Designing a minibinder for a CHC2-type zinc finger protein

The target is a zinc finger CHC2-type domain-containing protein from a Planctomycetota bacterium.

Target sequence: MDYFRRLPLFDIIQTAKDFGVDVEWAISRRKEYLNQRIAELESDQQAVLQAFSGNNELNRFLLLDSIRFLNKEIRKCEMELNYKNAGKSRMTQADIEKAKNYPIENLLQSVRNGKTNCINHEDKRPSMDIRNNFVYCYSCGFHGDAITVYRKLHNVDFVTAVKNLNSF

Starting binder sequence: MLSKKEQKKKKKYLKEENELFIEYLLERAAEIIKKVAEEGGENAEEDMKFAKYLLDKAEITAKKNAQ

All structures and binding outcomes here are computed predictions, not measurements.

The first candidate makes the substitutions Phe50Tyr and Ala62Ser in the binder's second helix. Phe50 rests against target Tyr138, while Ala62 grazes target Leu49, Leu64 and Ile67. Would you expect a stronger or weaker binder than the starting design?

Result: Much weaker in the prediction, with no reliable placement on the target. The added hydroxyls may be costly to bury against nonpolar surfaces, but neither can be singled out.

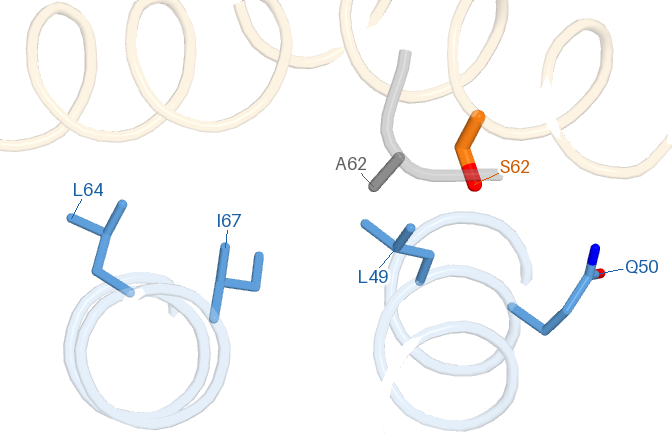
Ala62Ser near target Leu49, Leu64 and Ile67, with the old side chain gray, the new one orange and target residues blue. Dashes in these pictures mark polar contacts in a single prediction; the text counts only contacts that most of the models share.

The next candidate combines Glu16Gln, Glu59Asp and Ala62Thr. Binder Glu16, in the first helix, forms a salt bridge with target Lys100, Glu59 forms one with target Arg60, and Ala62 borders the nonpolar patch. Is it predicted to bind less or more avidly?

Result: Far less avidly, and the modelled complex is uncertain. Neutralizing one acid and shortening another could undermine both bridges.

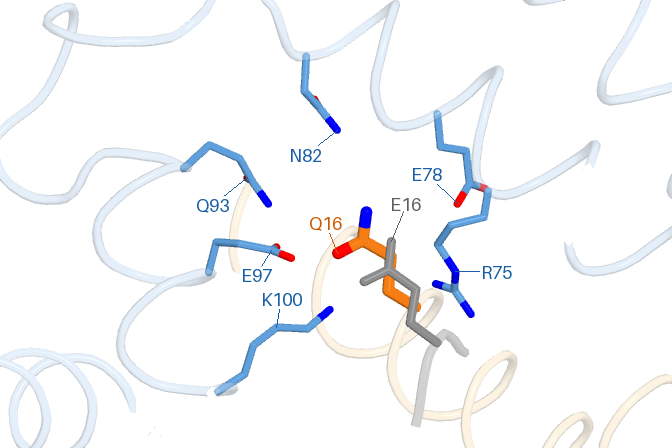
Glu16Gln near target Arg75, Glu97 and Lys100.

Glu16Lys, Glu17Arg and Glu19Lys reverse three charges on the starting binder. Glu16 pairs with target Lys100, Glu19 pairs with target Arg75, and Glu17 hydrogen-bonds to target Thr148 and the Asp145 backbone. Does predicted binding drop?

Result: Yes, sharply, leaving no dependable pose. Positive side chains probably repel the target's lysine and arginine.

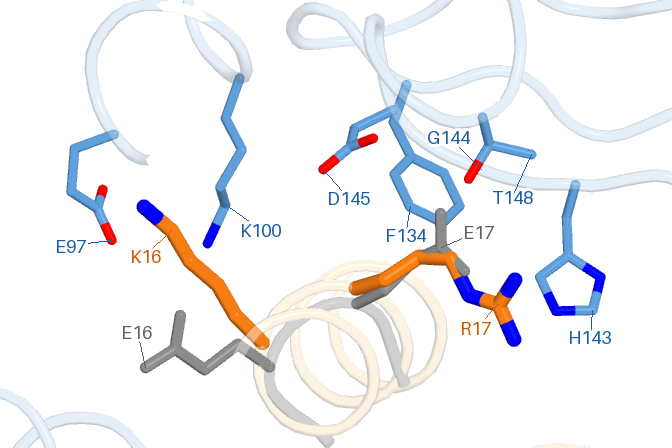
Glu17Arg and Glu16Lys, overlaid on the earlier pose, near target Lys100, Asp145 and Thr148.

Lys10Tyr and Leu20Arg alter the first helix. Binder Lys10 touches target Phe158 and lies near the like-charged target Arg151, while Leu20 leans on target Phe134. Does the pair weaken or strengthen the modelled association?

Result: It strengthens it, and both substitutions are kept. Tyr10 hydrogen-bonds to target Arg151, Arg20 bonds to the target's Asn132 backbone, and both phenylalanine contacts survive. Relieved repulsion and the new bonds may each contribute.

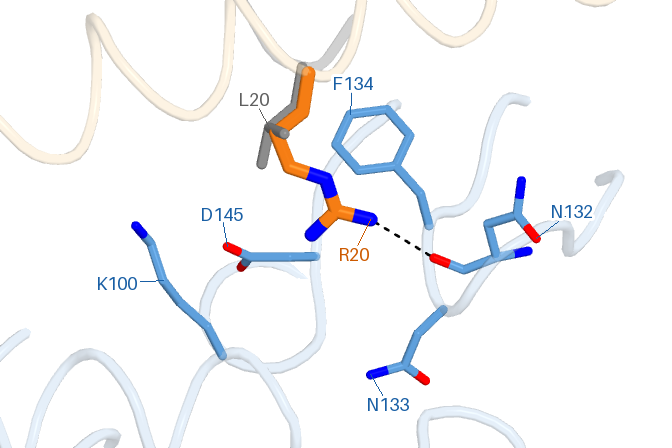
Leu20Arg near target Asn132, Asn133 and Phe134.

Lys5Glu changes a residue near the binder's N-terminus that has no consistent target contact. Would you expect a stronger or weaker binder than the best design so far?

Result: Stronger in the prediction, so Glu5 is carried forward. It only brushes target Ser89, and some contacts elsewhere disappear, so the contacts do not explain the gain.

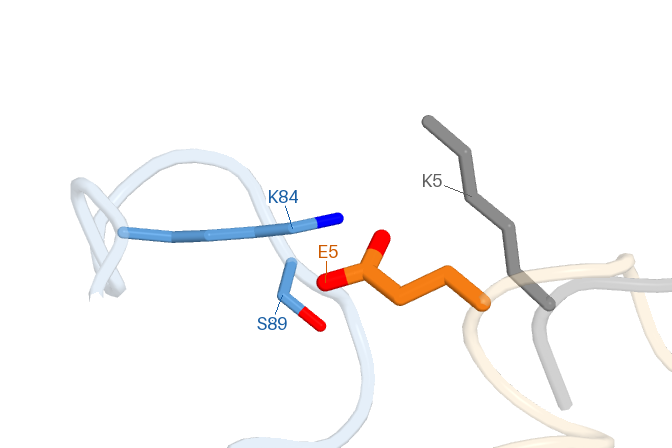
Lys5Glu near target Lys84 and Ser89.

Now consider Glu17Arg, Arg20Leu and Arg28Glu. Binder Glu17 bonds to target Thr148, Arg20 touches target Phe134, and Arg28 bonds to target Tyr138. Is this candidate predicted to bind less or more avidly?

Result: Far less avidly, without a convincing pose. The starting design tolerates Leu20, so the charge reversals are the likelier causes.

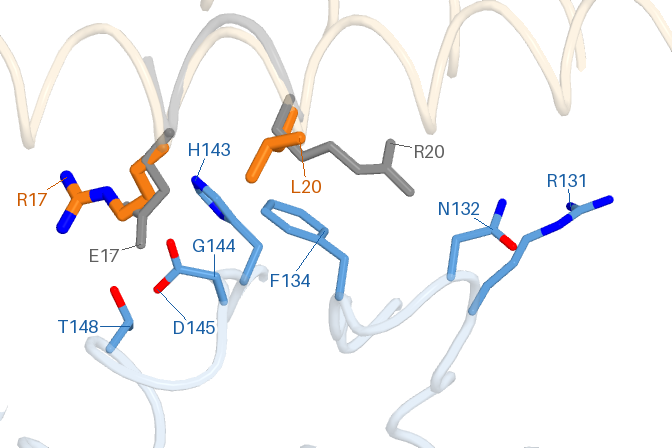
Glu17Arg and Arg20Leu, overlaid on the earlier pose, near target Phe134, Asp145 and Thr148.

Phe21Gln replaces a first-helix ring that sits among target Phe134, Tyr136 and His143. Does predicted binding drop?

Result: Yes, steeply, and the binder cannot be placed reliably. A flexible, polar amide is probably a poor match for this aromatic cluster.

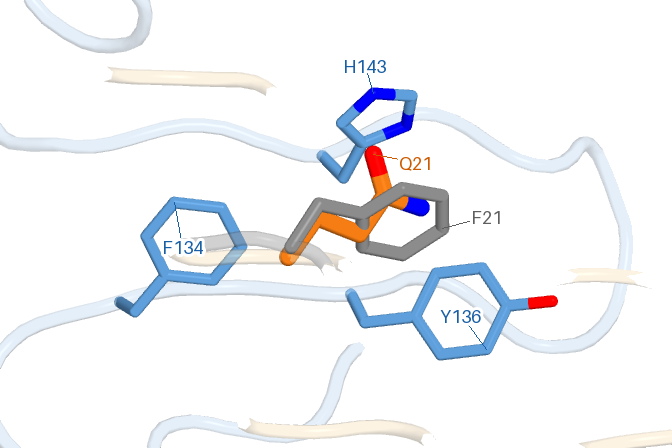
Phe21Gln, overlaid on the earlier pose, near target Phe134, Tyr136 and His143.

Lys9Asn changes a binder side chain that lies along target Met91 and Ile96 and hydrogen-bonds to target Ser89 and the Met91 backbone. Does it weaken or strengthen the modelled association?

Result: It weakens it. Asn9 keeps the backbone bond but loses the rest, suggesting that it is too short and polar to cover this patch.

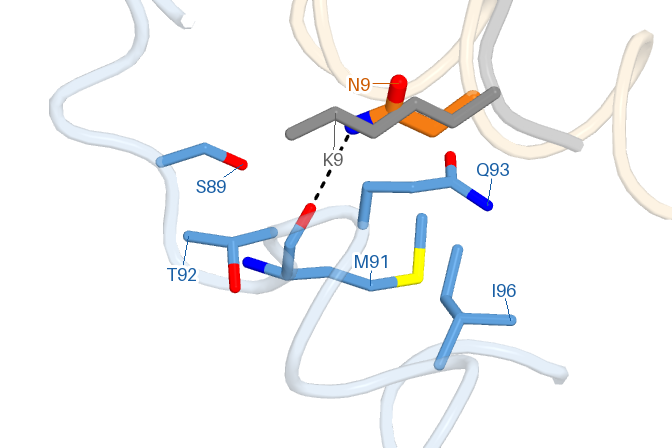
Lys9Asn near target Ser89, Met91 and Ile96.

Asp56Glu and Glu59Pro alter two second-helix acids that both pair with target Arg60. Glu59 also touches target Phe52. Would you expect a stronger or weaker binder?

Result: Weaker in the prediction. The binder shifts, and neither new residue holds a target contact. Proline removes a charge and may distort the helix, though its effect is not isolated.

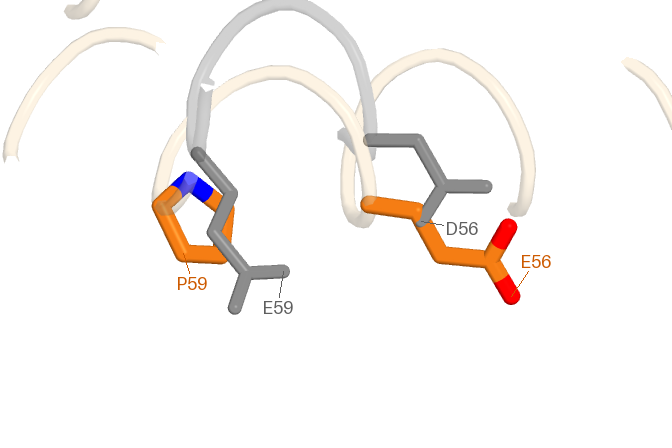
Glu59Pro and Asp56Glu, with the old binder overlaid on the new pose.

Tyr24Trp comes with Ala37Lys. Binder Tyr24 hydrogen-bonds to target Asp129 and Tyr138 and nestles against target Arg131, Phe134 and Tyr136, whereas Ala37 has no regular partner. Is this candidate predicted to bind less or more avidly?

Result: More avidly, and both substitutions stay. Trp24 lies against the same target residues and bonds to the target's Arg131 backbone. Lys37 makes no lasting contact, so the new ring is the likelier, though unproven, contributor.

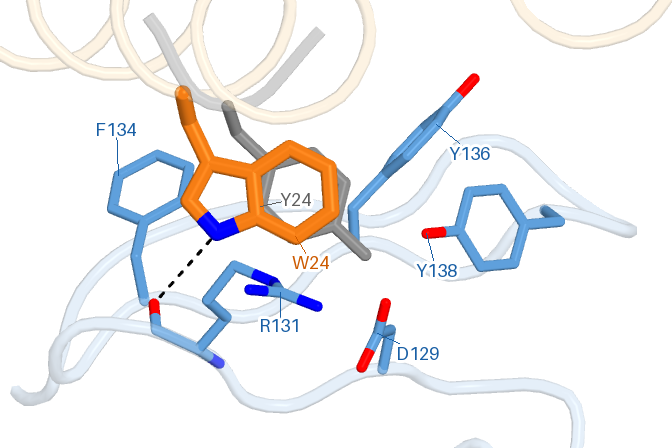
Tyr24Trp near target Asp129, Arg131, Phe134, Tyr136 and Tyr138.

Ala30Met lengthens a binder side chain that touches target Phe61. Does predicted binding drop?

Result: No, it holds about steady, and Ala30 is retained. Methionine meets the same ring and finds no new partner, so the extra length seems to add little.

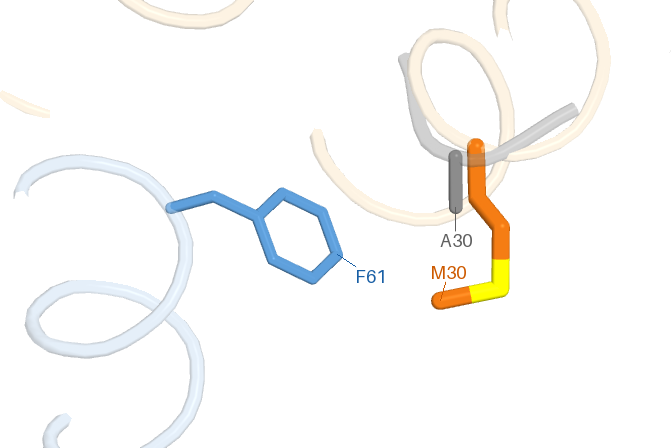
Ala30Met beside target Phe61.

Glu59Lys reverses the charge of the binder residue that contacts target Phe52 and pairs with target Arg60. Does it weaken or strengthen the modelled association?

Result: It weakens it. Lys59 has no stable target contact. As with the proline candidate, losing the bridge to target Arg60 is a plausible cause.

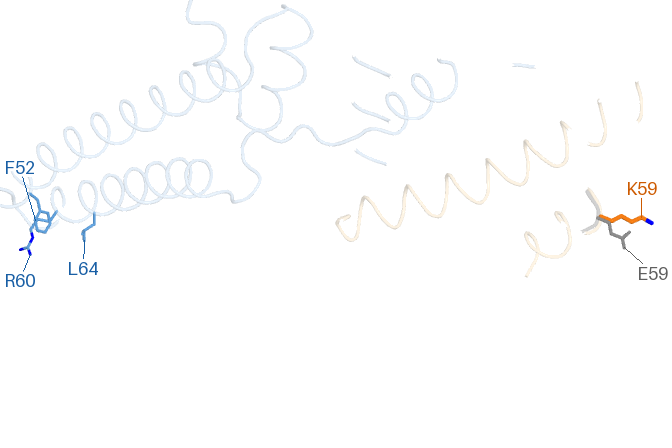
Glu59Lys near target Phe52, Arg60 and Leu64.

Phe21Thr puts a small, branched side chain where the binder's ring meets target Phe134, Tyr136 and His143. Would you expect a stronger or weaker binder?

Result: Much weaker in the prediction. Thr21 loses those contacts, and binder Trp24 loses its hold on target Phe134 and the Arg131 backbone. Together with the glutamine result, this suggests that Phe21 anchors the region.

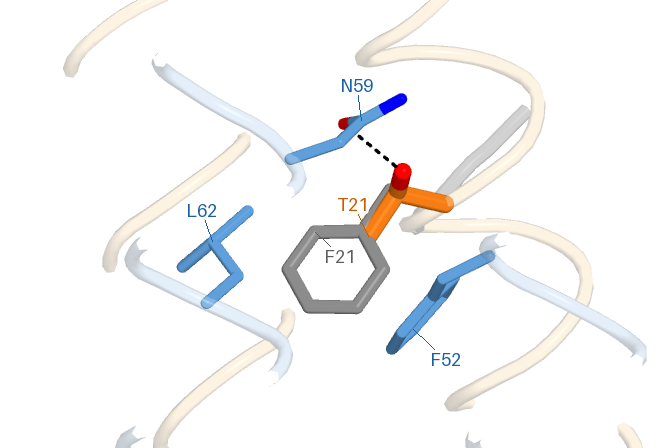
Phe21Thr, with the old binder overlaid on the new pose, and target Phe52, Asn59 and Leu62.

Another candidate combines Lys9Leu, Trp24Phe and Lys35Glu. Binder Lys9 touches target Met91 and Ile96, Trp24 covers the patch around target Arg131 and Phe134, and Lys35 has no regular partner. Is it predicted to bind less or more avidly?

Result: More avidly, and all three are kept. Leu9 fits against target Met91, Gln93 and Ile96, Phe24 preserves most of the ring contacts, and Glu35 stays unengaged. Positions 9 and 24 lose their bonds to the target backbone, while binder Ser3 and Glu6 gain such bonds. Better packing near the N-terminus may help, but no single substitution can take the credit.

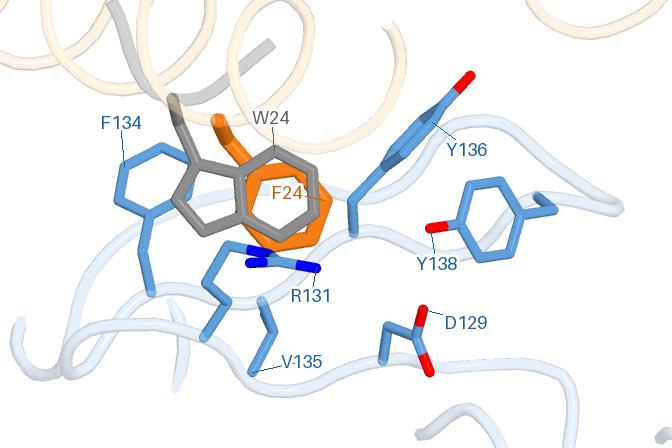
Trp24Phe near target Asp129, Arg131, Phe134 and Tyr136.

Arg28Lys exchanges one positive binder residue for another, close to target Arg131. Does predicted binding drop?

Result: No, it is essentially unchanged, and Arg28 stays. Lysine remains near the same like charge, which presumably leaves the electrostatics much as before.

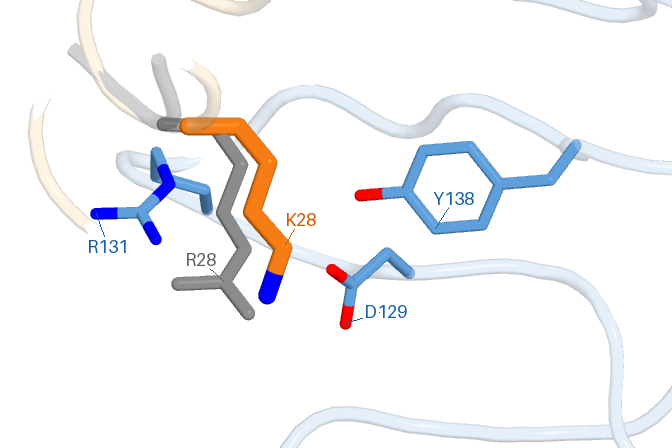
Arg28Lys near target Asp129, Arg131 and Tyr138.

Leu9Tyr and Leu26Phe put rings in place of two binder leucines. Leu9 contacts target Met91, Gln93 and Ile96, and Leu26 contacts target Phe61 and Leu64. Does the pair weaken or strengthen the modelled association?

Result: It weakens it. Tyr9 still reaches target Met91 and Ile96, but Phe26 loses both partners. A poor fit at position 26 is plausible, although tyrosine may share the blame.

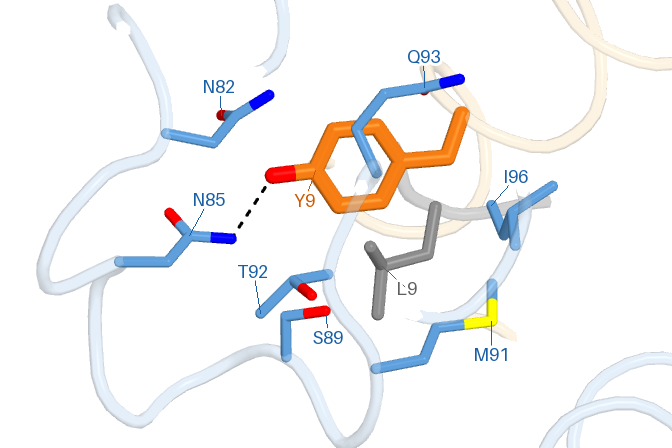
Leu9Tyr near target Met91, Thr92 and Ile96.

Glu5Ser, Glu6Thr and Glu16Ile replace three binder acids. Glu5 skims the target loop around Ser89, Glu6 lies along it and pairs with target Arg90, and Glu16 pairs with target Lys100. Would you expect a stronger or weaker binder?

Result: Much weaker in the prediction. Ser5 has no lasting contact, Thr6 only grazes the target, and Ile16 keeps just the packing against target Arg75. The two lost salt bridges and a looser grip on the loop probably contribute.

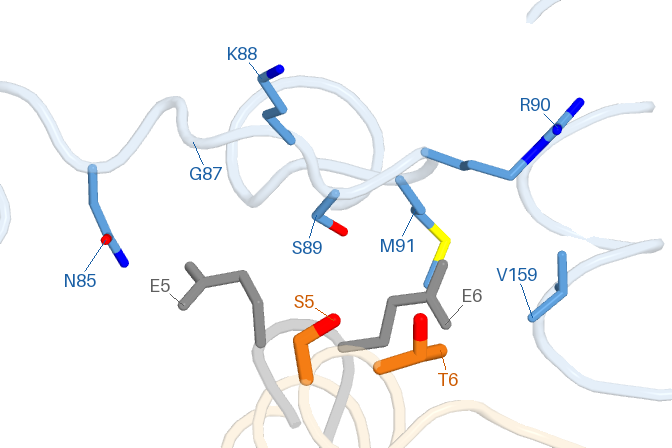
Glu6Thr and Glu5Ser near target Ser89, Arg90 and Met91.

The best design overall carries Lys5Glu, Lys9Leu, Lys10Tyr, Leu20Arg, Tyr24Phe, Lys35Glu and Ala37Lys. It is predicted to bind far better than the starting design, with a confidently modelled interface.

Final binder sequence: MLSKEEQKLYKKYLKEENERFIEFLLERAAEIIKEVKEEGGENAEEDMKFAKYLLDKAEITAKKNAQ

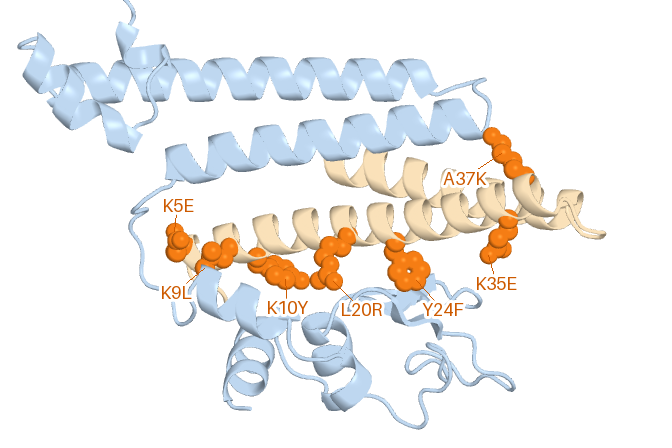
The whole final complex, with the target pale blue, the binder pale orange and side chains that differ from the start as orange spheres.

The predictions favor an aromatic center on the binder's first helix, with Phe21 against target Phe134, Tyr136 and His143, and a ring at position 24 beside it. Phe21 has the clearest support from single substitutions. Nearer the N-terminus, the favored design places Leu9 on target Met91 and Ile96, and Tyr10 and the untested Tyr13 on target Phe158. Binder Arg20 reaches the target backbone at Asn132 and Asn133, and Leu26 covers target Phe61 and Leu64.

Around these, the predictions favor acids facing the target's positive residues: binder Glu6 at target Arg90, Glu16 at target Lys100, and Asp56 and Glu59 at target Arg60. They also favor keeping Glu17 for its bond to target Thr148, and Glu5 for reasons that remain unclear. They argue against polar, nonaromatic replacements for Phe21, asparagine at position 9 and lysine at position 59. With less certainty, because those substitutions come in groups, they also disfavor phenylalanine at position 26, proline in the second helix, and removing or reversing the first helix's interface acids.